# Reshaping a nanobody's loops against SecB

The target is the preprotein translocase subunit SecB from Bacteroidota: MEKAAFTLTNYQFEKVNIDLTQHTSNDLLLDFDPKGAYINQESVYELTFVVTIFVQGQTAPFVLVQCKGWFNFENLSSYEAIPDYFYRNAIAILFPYVRAYVSLVTTQANVPGVIIPTLNLSGLEGSLKNNTTQK

The starting binder is a 121-residue nanobody: QVQLQESGGGLVQAGGSLRLSCAASGRILFPLNMGWFRQAPGTEREFVAAISRSDGSTYYADSVKGRFTISIDKAKNTVYLQMNSLKPEDTAVYYCAAGAGDIRGPDWDYWGQGTQVTVSS

Folding the sequences together gives this model.
Amino acid sequence: MEKAAFTLTNYQFEKVNIDLTQHTSNDLLLDFDPKGAYINQESVYELTFVVTIFVQGQTAPFVLVQCKGWFNFENLSSYEAIPDYFYRNAIAILFPYVRAYVSLVTTQANVPGVIIPTLNLSGLEGSLKNNTTQK
Amino acid sequence: QVQLQESGGGLVQAGGSLRLSCAASGRILFPLNMGWFRQAPGTEREFVAAISRSDGSTYYADSVKGRFTISIDKAKNTVYLQMNSLKPEDTAVYYCAAGAGDIRGPDWDYWGQGTQVTVSS
Repeated sequence: MEKAAFTLTNYQFEKVNIDLTQHTSNDLLLDFDPKGAYINQESVYELTFVVTIFVQGQTAPFVLVQCKGWFNFENLSSYEAIPDYFYRNAIAILFPYVRAYVSLVTTQANVPGVIIPTLNLSGLEGSLKNNTTQK
Repeated sequence: QVQLQESGGGLVQAGGSLRLSCAASGRILFPLNMGWFRQAPGTEREFVAAISRSDGSTYYADSVKGRFTISIDKAKNTVYLQMNSLKPEDTAVYYCAAGAGDIRGPDWDYWGQGTQVTVSS
């Protein structure tokens, strides 16, 4: 494991949209879309993680949840020094909050609750790294 | 839970072709890497081919490269394995697998029951 330590310091659900007019079936497709921004002056990484829920076969979503998480680094010299394992670990740290929130909002809307299974999302590491910008 | 169902196995002469299909179903689906593994009697299960959920990149074992082609129909949540120029050593039970982890890693979350492919000489 690399020596660059990092900590989730805050998170916030920025956008929540639920459109029950699009809930025509309980056969669902989930999509995960992680994006990042590194703020050089503060050595802070912003992870934006969007979950979108569709009825299978439809293109209009019935749920969208956008969560932002802030990560502080210790002993990071530059953006280029961010270790590759950070990207998958940041997703793994934020994902449980997003999973719980999706379950909460769908259950409270009085539809069969959407429980995202516990997943190893390490396959999103490359996508997040490629979708990370500097500020 | 995600369920994987393979089809398209059977008996074929050496030099022939088969196309395997694997349909993913379940109340809740999500984009997963899809792959094929195989196991002959008395051997360990071995990787055959995989396709990335994110960008469609494909990966093949050296023993099948140039002969097998993996593809996916995202609308049907179905992955295919086109197997050409089949050899007797391709005889095995072929398993479909799906996972959210690193496509080149060992962690595959879902597995089908397998379909038999037999290549006669």

The site combines the target's Leu28–Phe32 strand and nearby Gln56 with a loop-and-helix stretch from Pro117 to Leu124. In the binder's CDR1, Arg27 and Leu29 pair with the strand through backbone hydrogen bonds, while Ile28 and Phe30 supply hydrophobic contacts. In CDR3, Ala100, Gly101 and Asp102 hydrogen-bond through their backbones to target Gly123, Asn120 and Ser122, respectively.

All structures and binding effects here are computed rather than measured. Each step modifies the best design so far, called the reference, and is compared with it. Numbering is sequential along each chain, not an antibody scheme, and residues are the binder's unless assigned to the target.

## Step 1: Leu29Ile, Pro31Ala, Asp107Arg

Together, Leu29Ile, Pro31Ala and Asp107Arg underperform badly in silico. Leu29 pairs with target Leu28 and Leu30, Pro31 only grazes the strand, and Asp107 hydrogen-bonds to target Asn120. The variant cannot be placed reliably, so the added branching, loosened backbone and reversed charge all remain suspects.

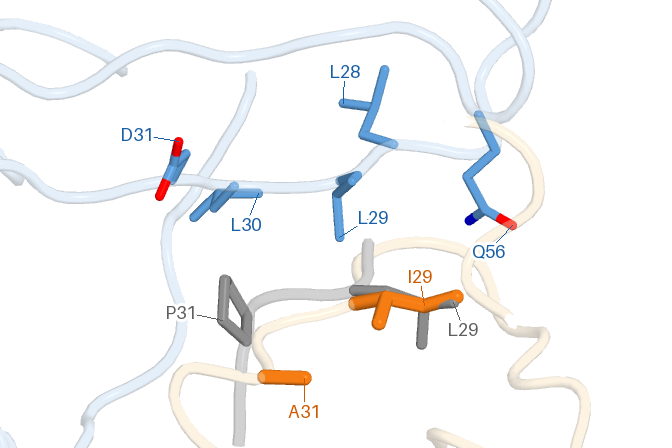
Leu29Ile and Pro31Ala near target Leu28–Asp31 and Gln56, with old side chains gray, new ones orange and target residues blue. These views use one predicted model apiece and draw its polar contacts as dashes; some don't hold up in repeat predictions, and the text doesn't count them.

## Step 2: Gly101His

Gly101His is predicted to weaken binding sharply. The glycine's backbone bonds to that of target Asn120, and with histidine no dependable complex emerges. A ring may be hard to accommodate where the two chains run so close.

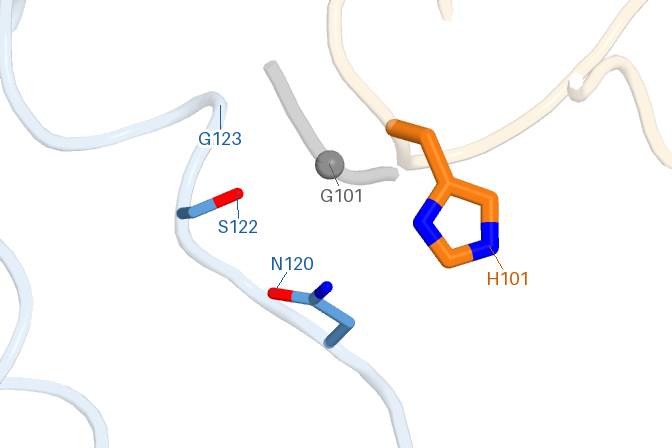
Gly101His beside target Asn120, Ser122 and Gly123.

## Step 3: Leu29Val, Pro31Tyr, Ala100Tyr, Gly101Tyr

The combination of Leu29Val, Pro31Tyr, Ala100Tyr and Gly101Tyr underperforms in silico, and its placement is uncertain. Ala100 and Gly101 sit against target Leu121 and Asn120, where two tyrosines could crowd the backbone bonds. CDR1 changes too, so the cause is unresolved.

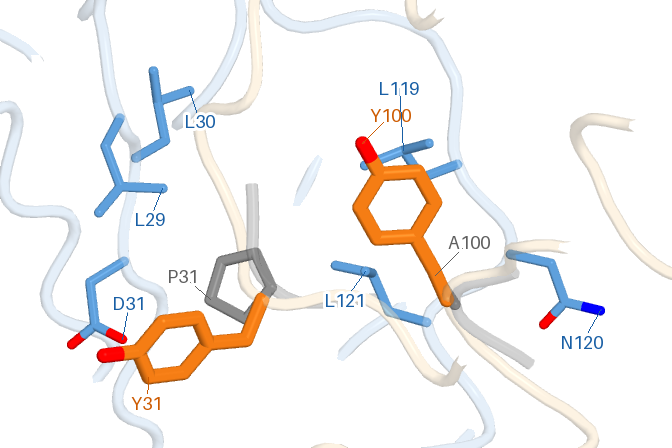
Ala100Tyr and Pro31Tyr, overlaid on the earlier pose, near target Leu29–Asp31 and Leu119–Leu121.

## Step 4: Phe30Tyr, Arg53Thr, Ser54Gly, Asp102Asn

With Phe30Tyr, Arg53Thr, Ser54Gly and Asp102Asn, predicted binding is much weaker. Phe30 bridges both halves of the site, touching target Leu30, Phe32, Pro117 and Leu119. Asp102 bonds to target Ser122, while the two CDR2 residues have no stable contact. Without a trustworthy model, no single replacement can be blamed.

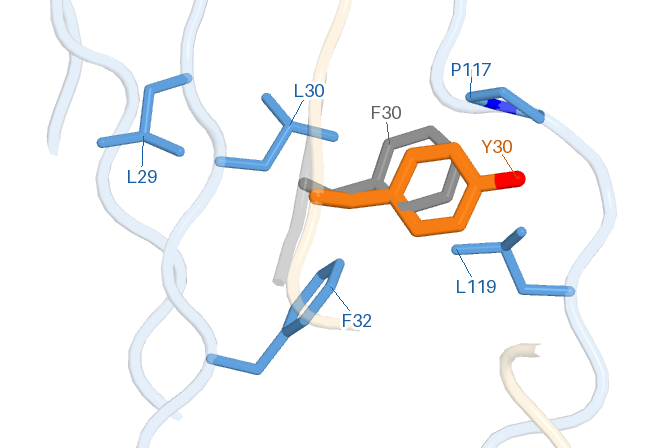
Phe30Tyr among target Leu30, Phe32, Pro117 and Leu119.

## Step 5: Ile28Thr

On its own, Ile28Thr underperforms by a wide margin in silico. Isoleucine rests against target Leu28, Leu30 and Val114, whereas the threonine variant finds no clear position. A smaller, polar side chain probably serves this greasy patch poorly.

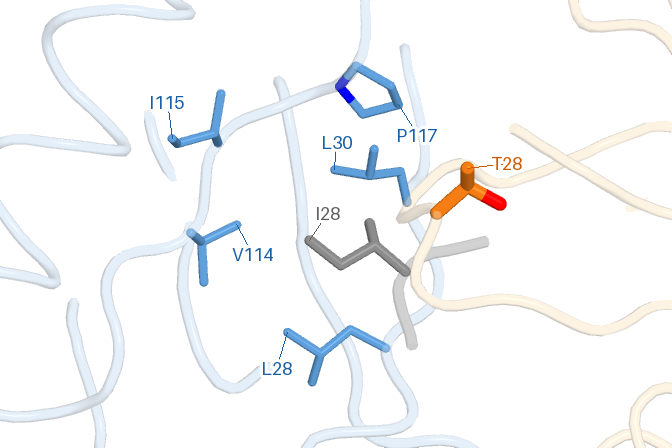
Ile28Thr facing target Leu28, Leu30 and Val114.

## Step 6: Leu29Phe

Leu29Phe is predicted to weaken binding greatly, leaving the binder's placement in doubt. Leucine lies against target Gln56 while its backbone pairs with the strand. Phenylalanine is hydrophobic too, so its rigid bulk is the likelier problem.

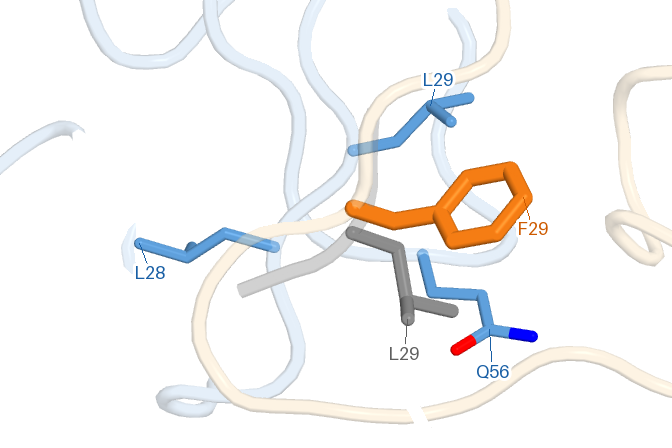
Leu29Phe near target Leu28, Leu29 and Gln56.

## Step 7: Arg27Gly, Ala100Pro, Asp102Asn, Tyr110Arg

Arg27Gly, Ala100Pro, Asp102Asn and Tyr110Arg jointly underperform heavily in silico, with no reliable complex. The first three positions make backbone bonds to target Leu28, Gly123 and Ser122, while Tyr110 merely brushes target Pro117 and Leu119. Glycine adds flexibility and proline removes an amide hydrogen, either of which might disturb the pairing.

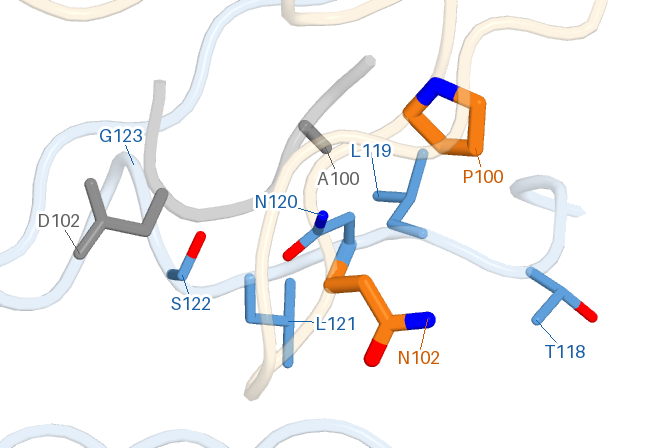
Ala100Pro and Asp102Asn along target Thr118–Gly123.

## Step 8: Arg27His, Leu29Gln, Gly101Leu, Asp102Pro

Arg27His, Leu29Gln, Gly101Leu and Asp102Pro are predicted to weaken binding severely. All four original residues hydrogen-bond to the target through their backbones, so both contact loops may be upset at once. The model is too uncertain to show which gives way.

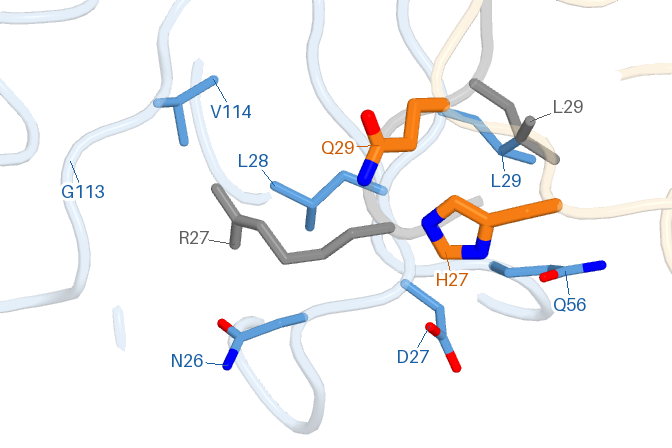
Leu29Gln and Arg27His near target Asn26–Leu29 and Gln56.

## Step 9: Ile28Leu, Pro31Ile, Ala100Thr, Gly101Ala

The set Ile28Leu, Pro31Ile, Ala100Thr and Gly101Ala outperforms the reference in silico and replaces it. Leu28 keeps the isoleucine's hydrophobic partners, and Ile31 has no stable contact. Thr100 retains its contacts with target Leu121 and Gly123 and adds a hydrogen bond to the backbone of target Asn120. Ala101 preserves its backbone bond and now also rests against that asparagine.

Elsewhere, Leu29 gains contact with target Leu29, and Leu32 with target Gly123 and Leu124, while Asp107 loses its hydrogen bond. Small additions that spare the backbone pairing plausibly tighten the fit, though the credit belongs to the group.

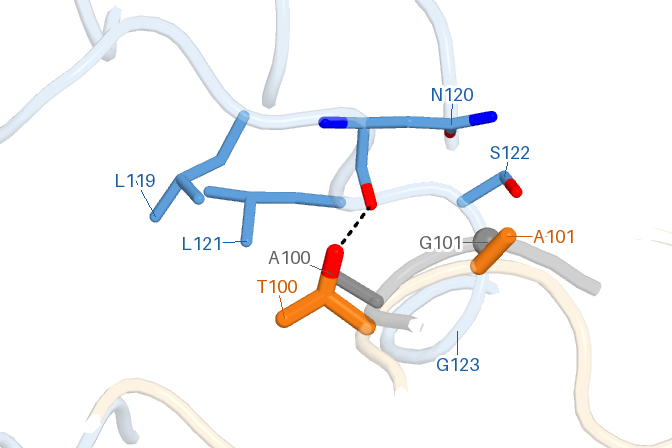
Ala100Thr and Gly101Ala against target Leu119–Gly123.

## Step 10: Leu32Ile, Asn33His, Asp102Tyr

Leu32Ile, Asn33His and Asp102Tyr fall far short of the new reference in silico. In that reference, Leu32 meets target Gly123 and Leu124, Asn33 skims the same glycine, and Asp102 forms a salt bridge with target Arg88. Tyrosine cannot keep that charge pair, which may contribute, but the variant has no credible placement to inspect.

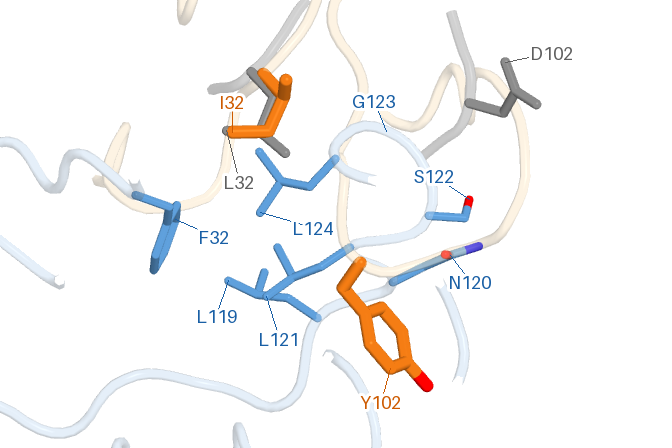
Asp102Tyr and Leu32Ile, overlaid on the earlier pose, near target Leu119–Leu124.

## Step 11: Arg53Asn

Arg53Asn is predicted to strengthen binding and is carried forward. By now Arg53 touches target Leu29 and forms a salt bridge with target Asp31, yet asparagine makes no lasting contact. Asp102 also ceases to sit near the like charge of target Glu125. That relief may help, but the contacts do not fully explain the gain.

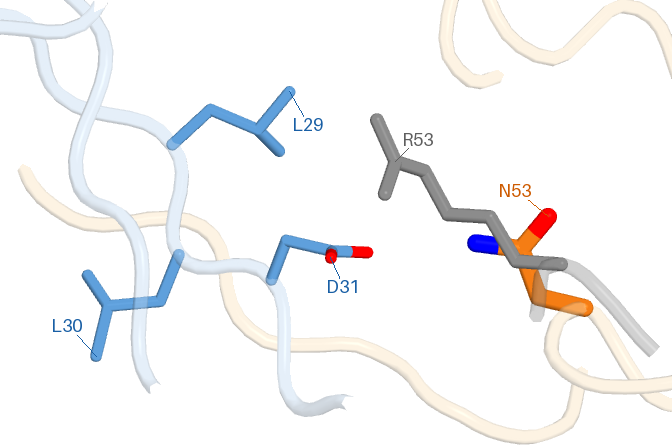
Arg53Asn near target Leu29, Leu30 and Asp31.

## Step 12: Arg27Thr, Leu29Phe, Phe30Ile, Ser54Pro

Arg27Thr, Leu29Phe, Phe30Ile and Ser54Pro underperform markedly in silico and yield no settled complex. The variant gives up a salt bridge that Arg27 now makes with target Asp27, along with the ring spanning the hydrophobic patch. Ser54 is peripheral. Leu29Phe was already costly alone and might account for the loss.

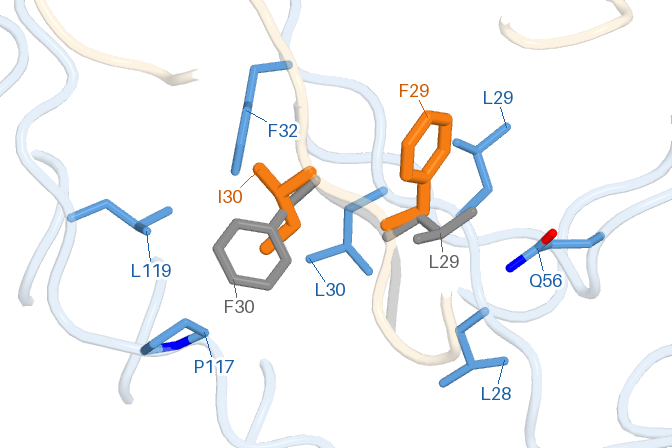
Phe30Ile and Leu29Phe near target Leu28–Leu30, Phe32, Gln56, Pro117 and Leu119.

## Step 13: Leu29Met

Leu29Met is predicted to weaken binding. Methionine keeps the backbone bonds to target Leu28 and Leu30 and still touches target Leu29 and Gln56. The flexible chain appears to fit, and the unchanged contacts leave the loss unexplained.

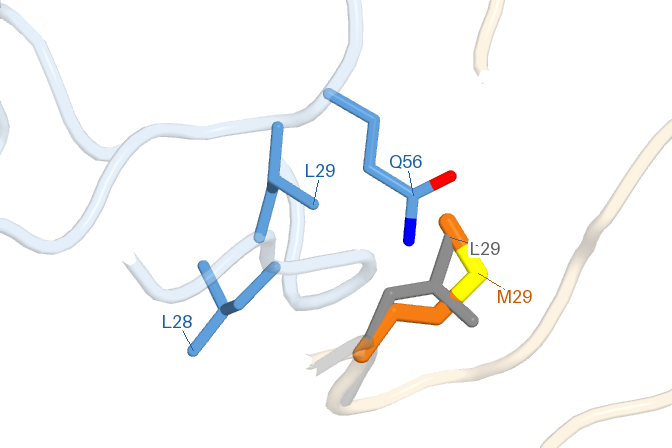
Leu29Met beside target Leu28, Leu29 and Gln56.

## Step 14: Leu29Pro

Leu29Pro underperforms drastically in silico, and the binder can no longer be positioned with confidence. Proline lacks an amide hydrogen and restricts the backbone, so it probably breaks the pairing that leucine makes with target Leu28 and Leu30.

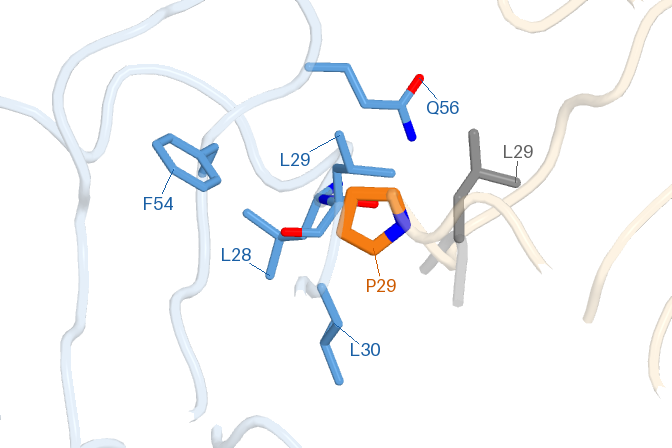
Leu29Pro, overlaid on the earlier pose, near target Leu28–Leu30, Phe54 and Gln56.

## Step 15: Leu28Ile

The reversion Leu28Ile is predicted to weaken binding substantially. Leucine here touches target Leu28 and Leu30, but isoleucine keeps only the latter, and the binder shifts. Arg27 loses its salt bridge, Leu29 its contact with target Leu29, and Thr100 its contact with target Leu121. Branching next to the backbone seems to suit this spot less well, suggesting that Ile28Leu contributed in step 9.

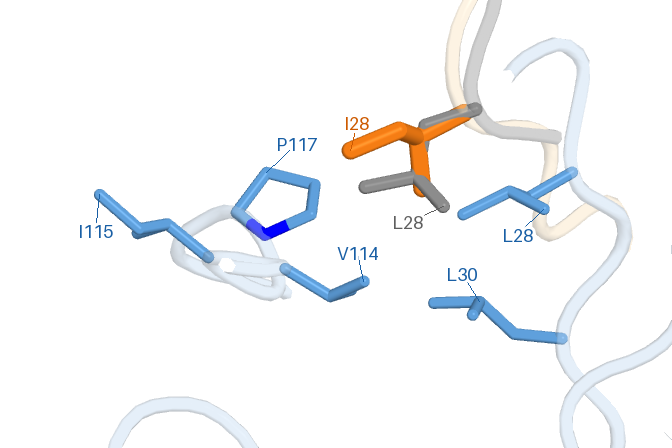
Leu28Ile facing target Leu28, Leu30, Val114 and Pro117.

## Step 16: Ala101Leu

Ala101Leu lags far behind the reference in silico, without a convincing bound arrangement. Alanine both touches target Asn120 and bonds to its backbone. Taken with the histidine result, this suggests room for a methyl group but little more.

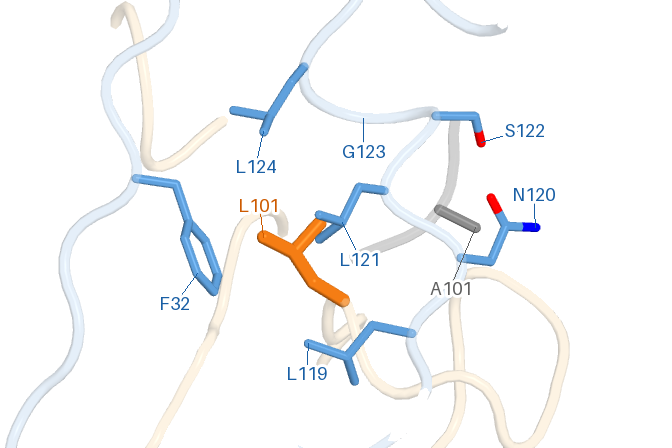
Ala101Leu, overlaid on the earlier pose, beside target Leu119–Leu124.

## Step 17: Leu29Met, Phe30Tyr, Tyr110Phe

Combined, Leu29Met, Phe30Tyr and Tyr110Phe outperform the reference in silico, and all are kept. Met29 retains its backbone bonds and its contact with target Leu29 but leaves target Gln56. Tyr30 meets the same four target residues as phenylalanine, and position 110 has no stable contact before or after.

Because Leu29Met underperformed alone, the gain presumably comes from the other replacements or from the combination; the contacts do not say which. Phe30Tyr also appeared in step 4, a reminder that a group's loss need not condemn each member.

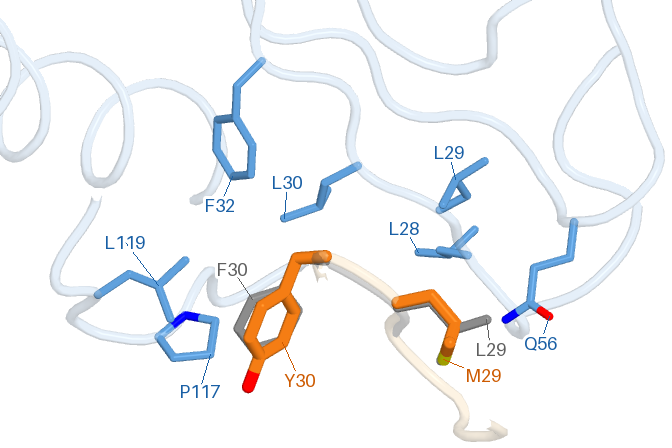
Phe30Tyr and Leu29Met near target Leu28–Leu30, Phe32, Gln56, Pro117 and Leu119.

## The resulting design

The step 17 design is the best overall: QVQLQESGGGLVQAGGSLRLSCAASGRLMYILNMGWFRQAPGTEREFVAAISNSDGSTYYADSVKGRFTISIDKAKNTVYLQMNSLKPEDTAVYYCAAGTADIRGPDWDFWGQGTQVTVSS

It carries Ile28Leu, Leu29Met, Phe30Tyr, Pro31Ile, Arg53Asn, Ala100Thr, Gly101Ala and Tyr110Phe. It far outperforms the starting nanobody in silico, although its modelled interface is only moderately certain.

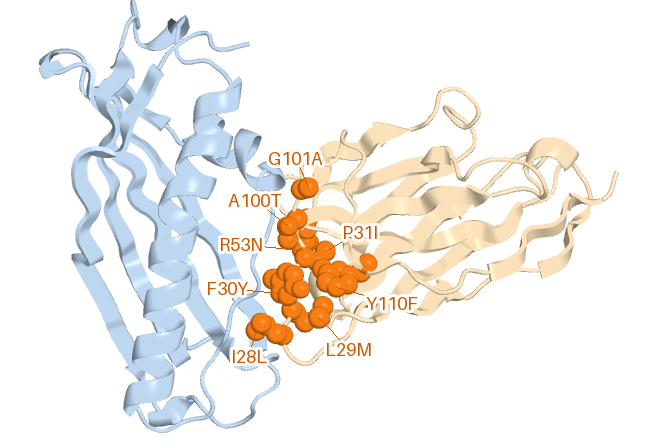
The whole final complex, with the target pale blue, the binder pale orange and side chains that differ from the start as orange spheres.

## What this target wants from a binder

The predictions favor two runs of backbone hydrogen bonds: binder positions 27 and 29 against target Leu28 and Leu30, and positions 100–102 against target Asn120, Ser122 and Gly123.

In CDR1, they favor leucine at 28 over isoleucine, with threonine poorer still. Position 29 takes leucine, or methionine in the final combination, while phenylalanine and proline are best avoided. An aromatic ring at 30 spans target Leu30, Phe32, Pro117 and Leu119 in every reference, and Leu32 covers target Gly123 and Leu124.

In CDR3, the favored pattern is a small hydrogen-bonding threonine at 100, alanine at 101 and aspartate at 102 facing target Arg88, though none of these choices was isolated. Bulky residues at 101 are consistently disfavored. In CDR2, asparagine at 53 is preferred to arginine despite the lost salt bridge. Overall, the predictions favor compact, well-fitted side chains that leave the backbone pairing intact.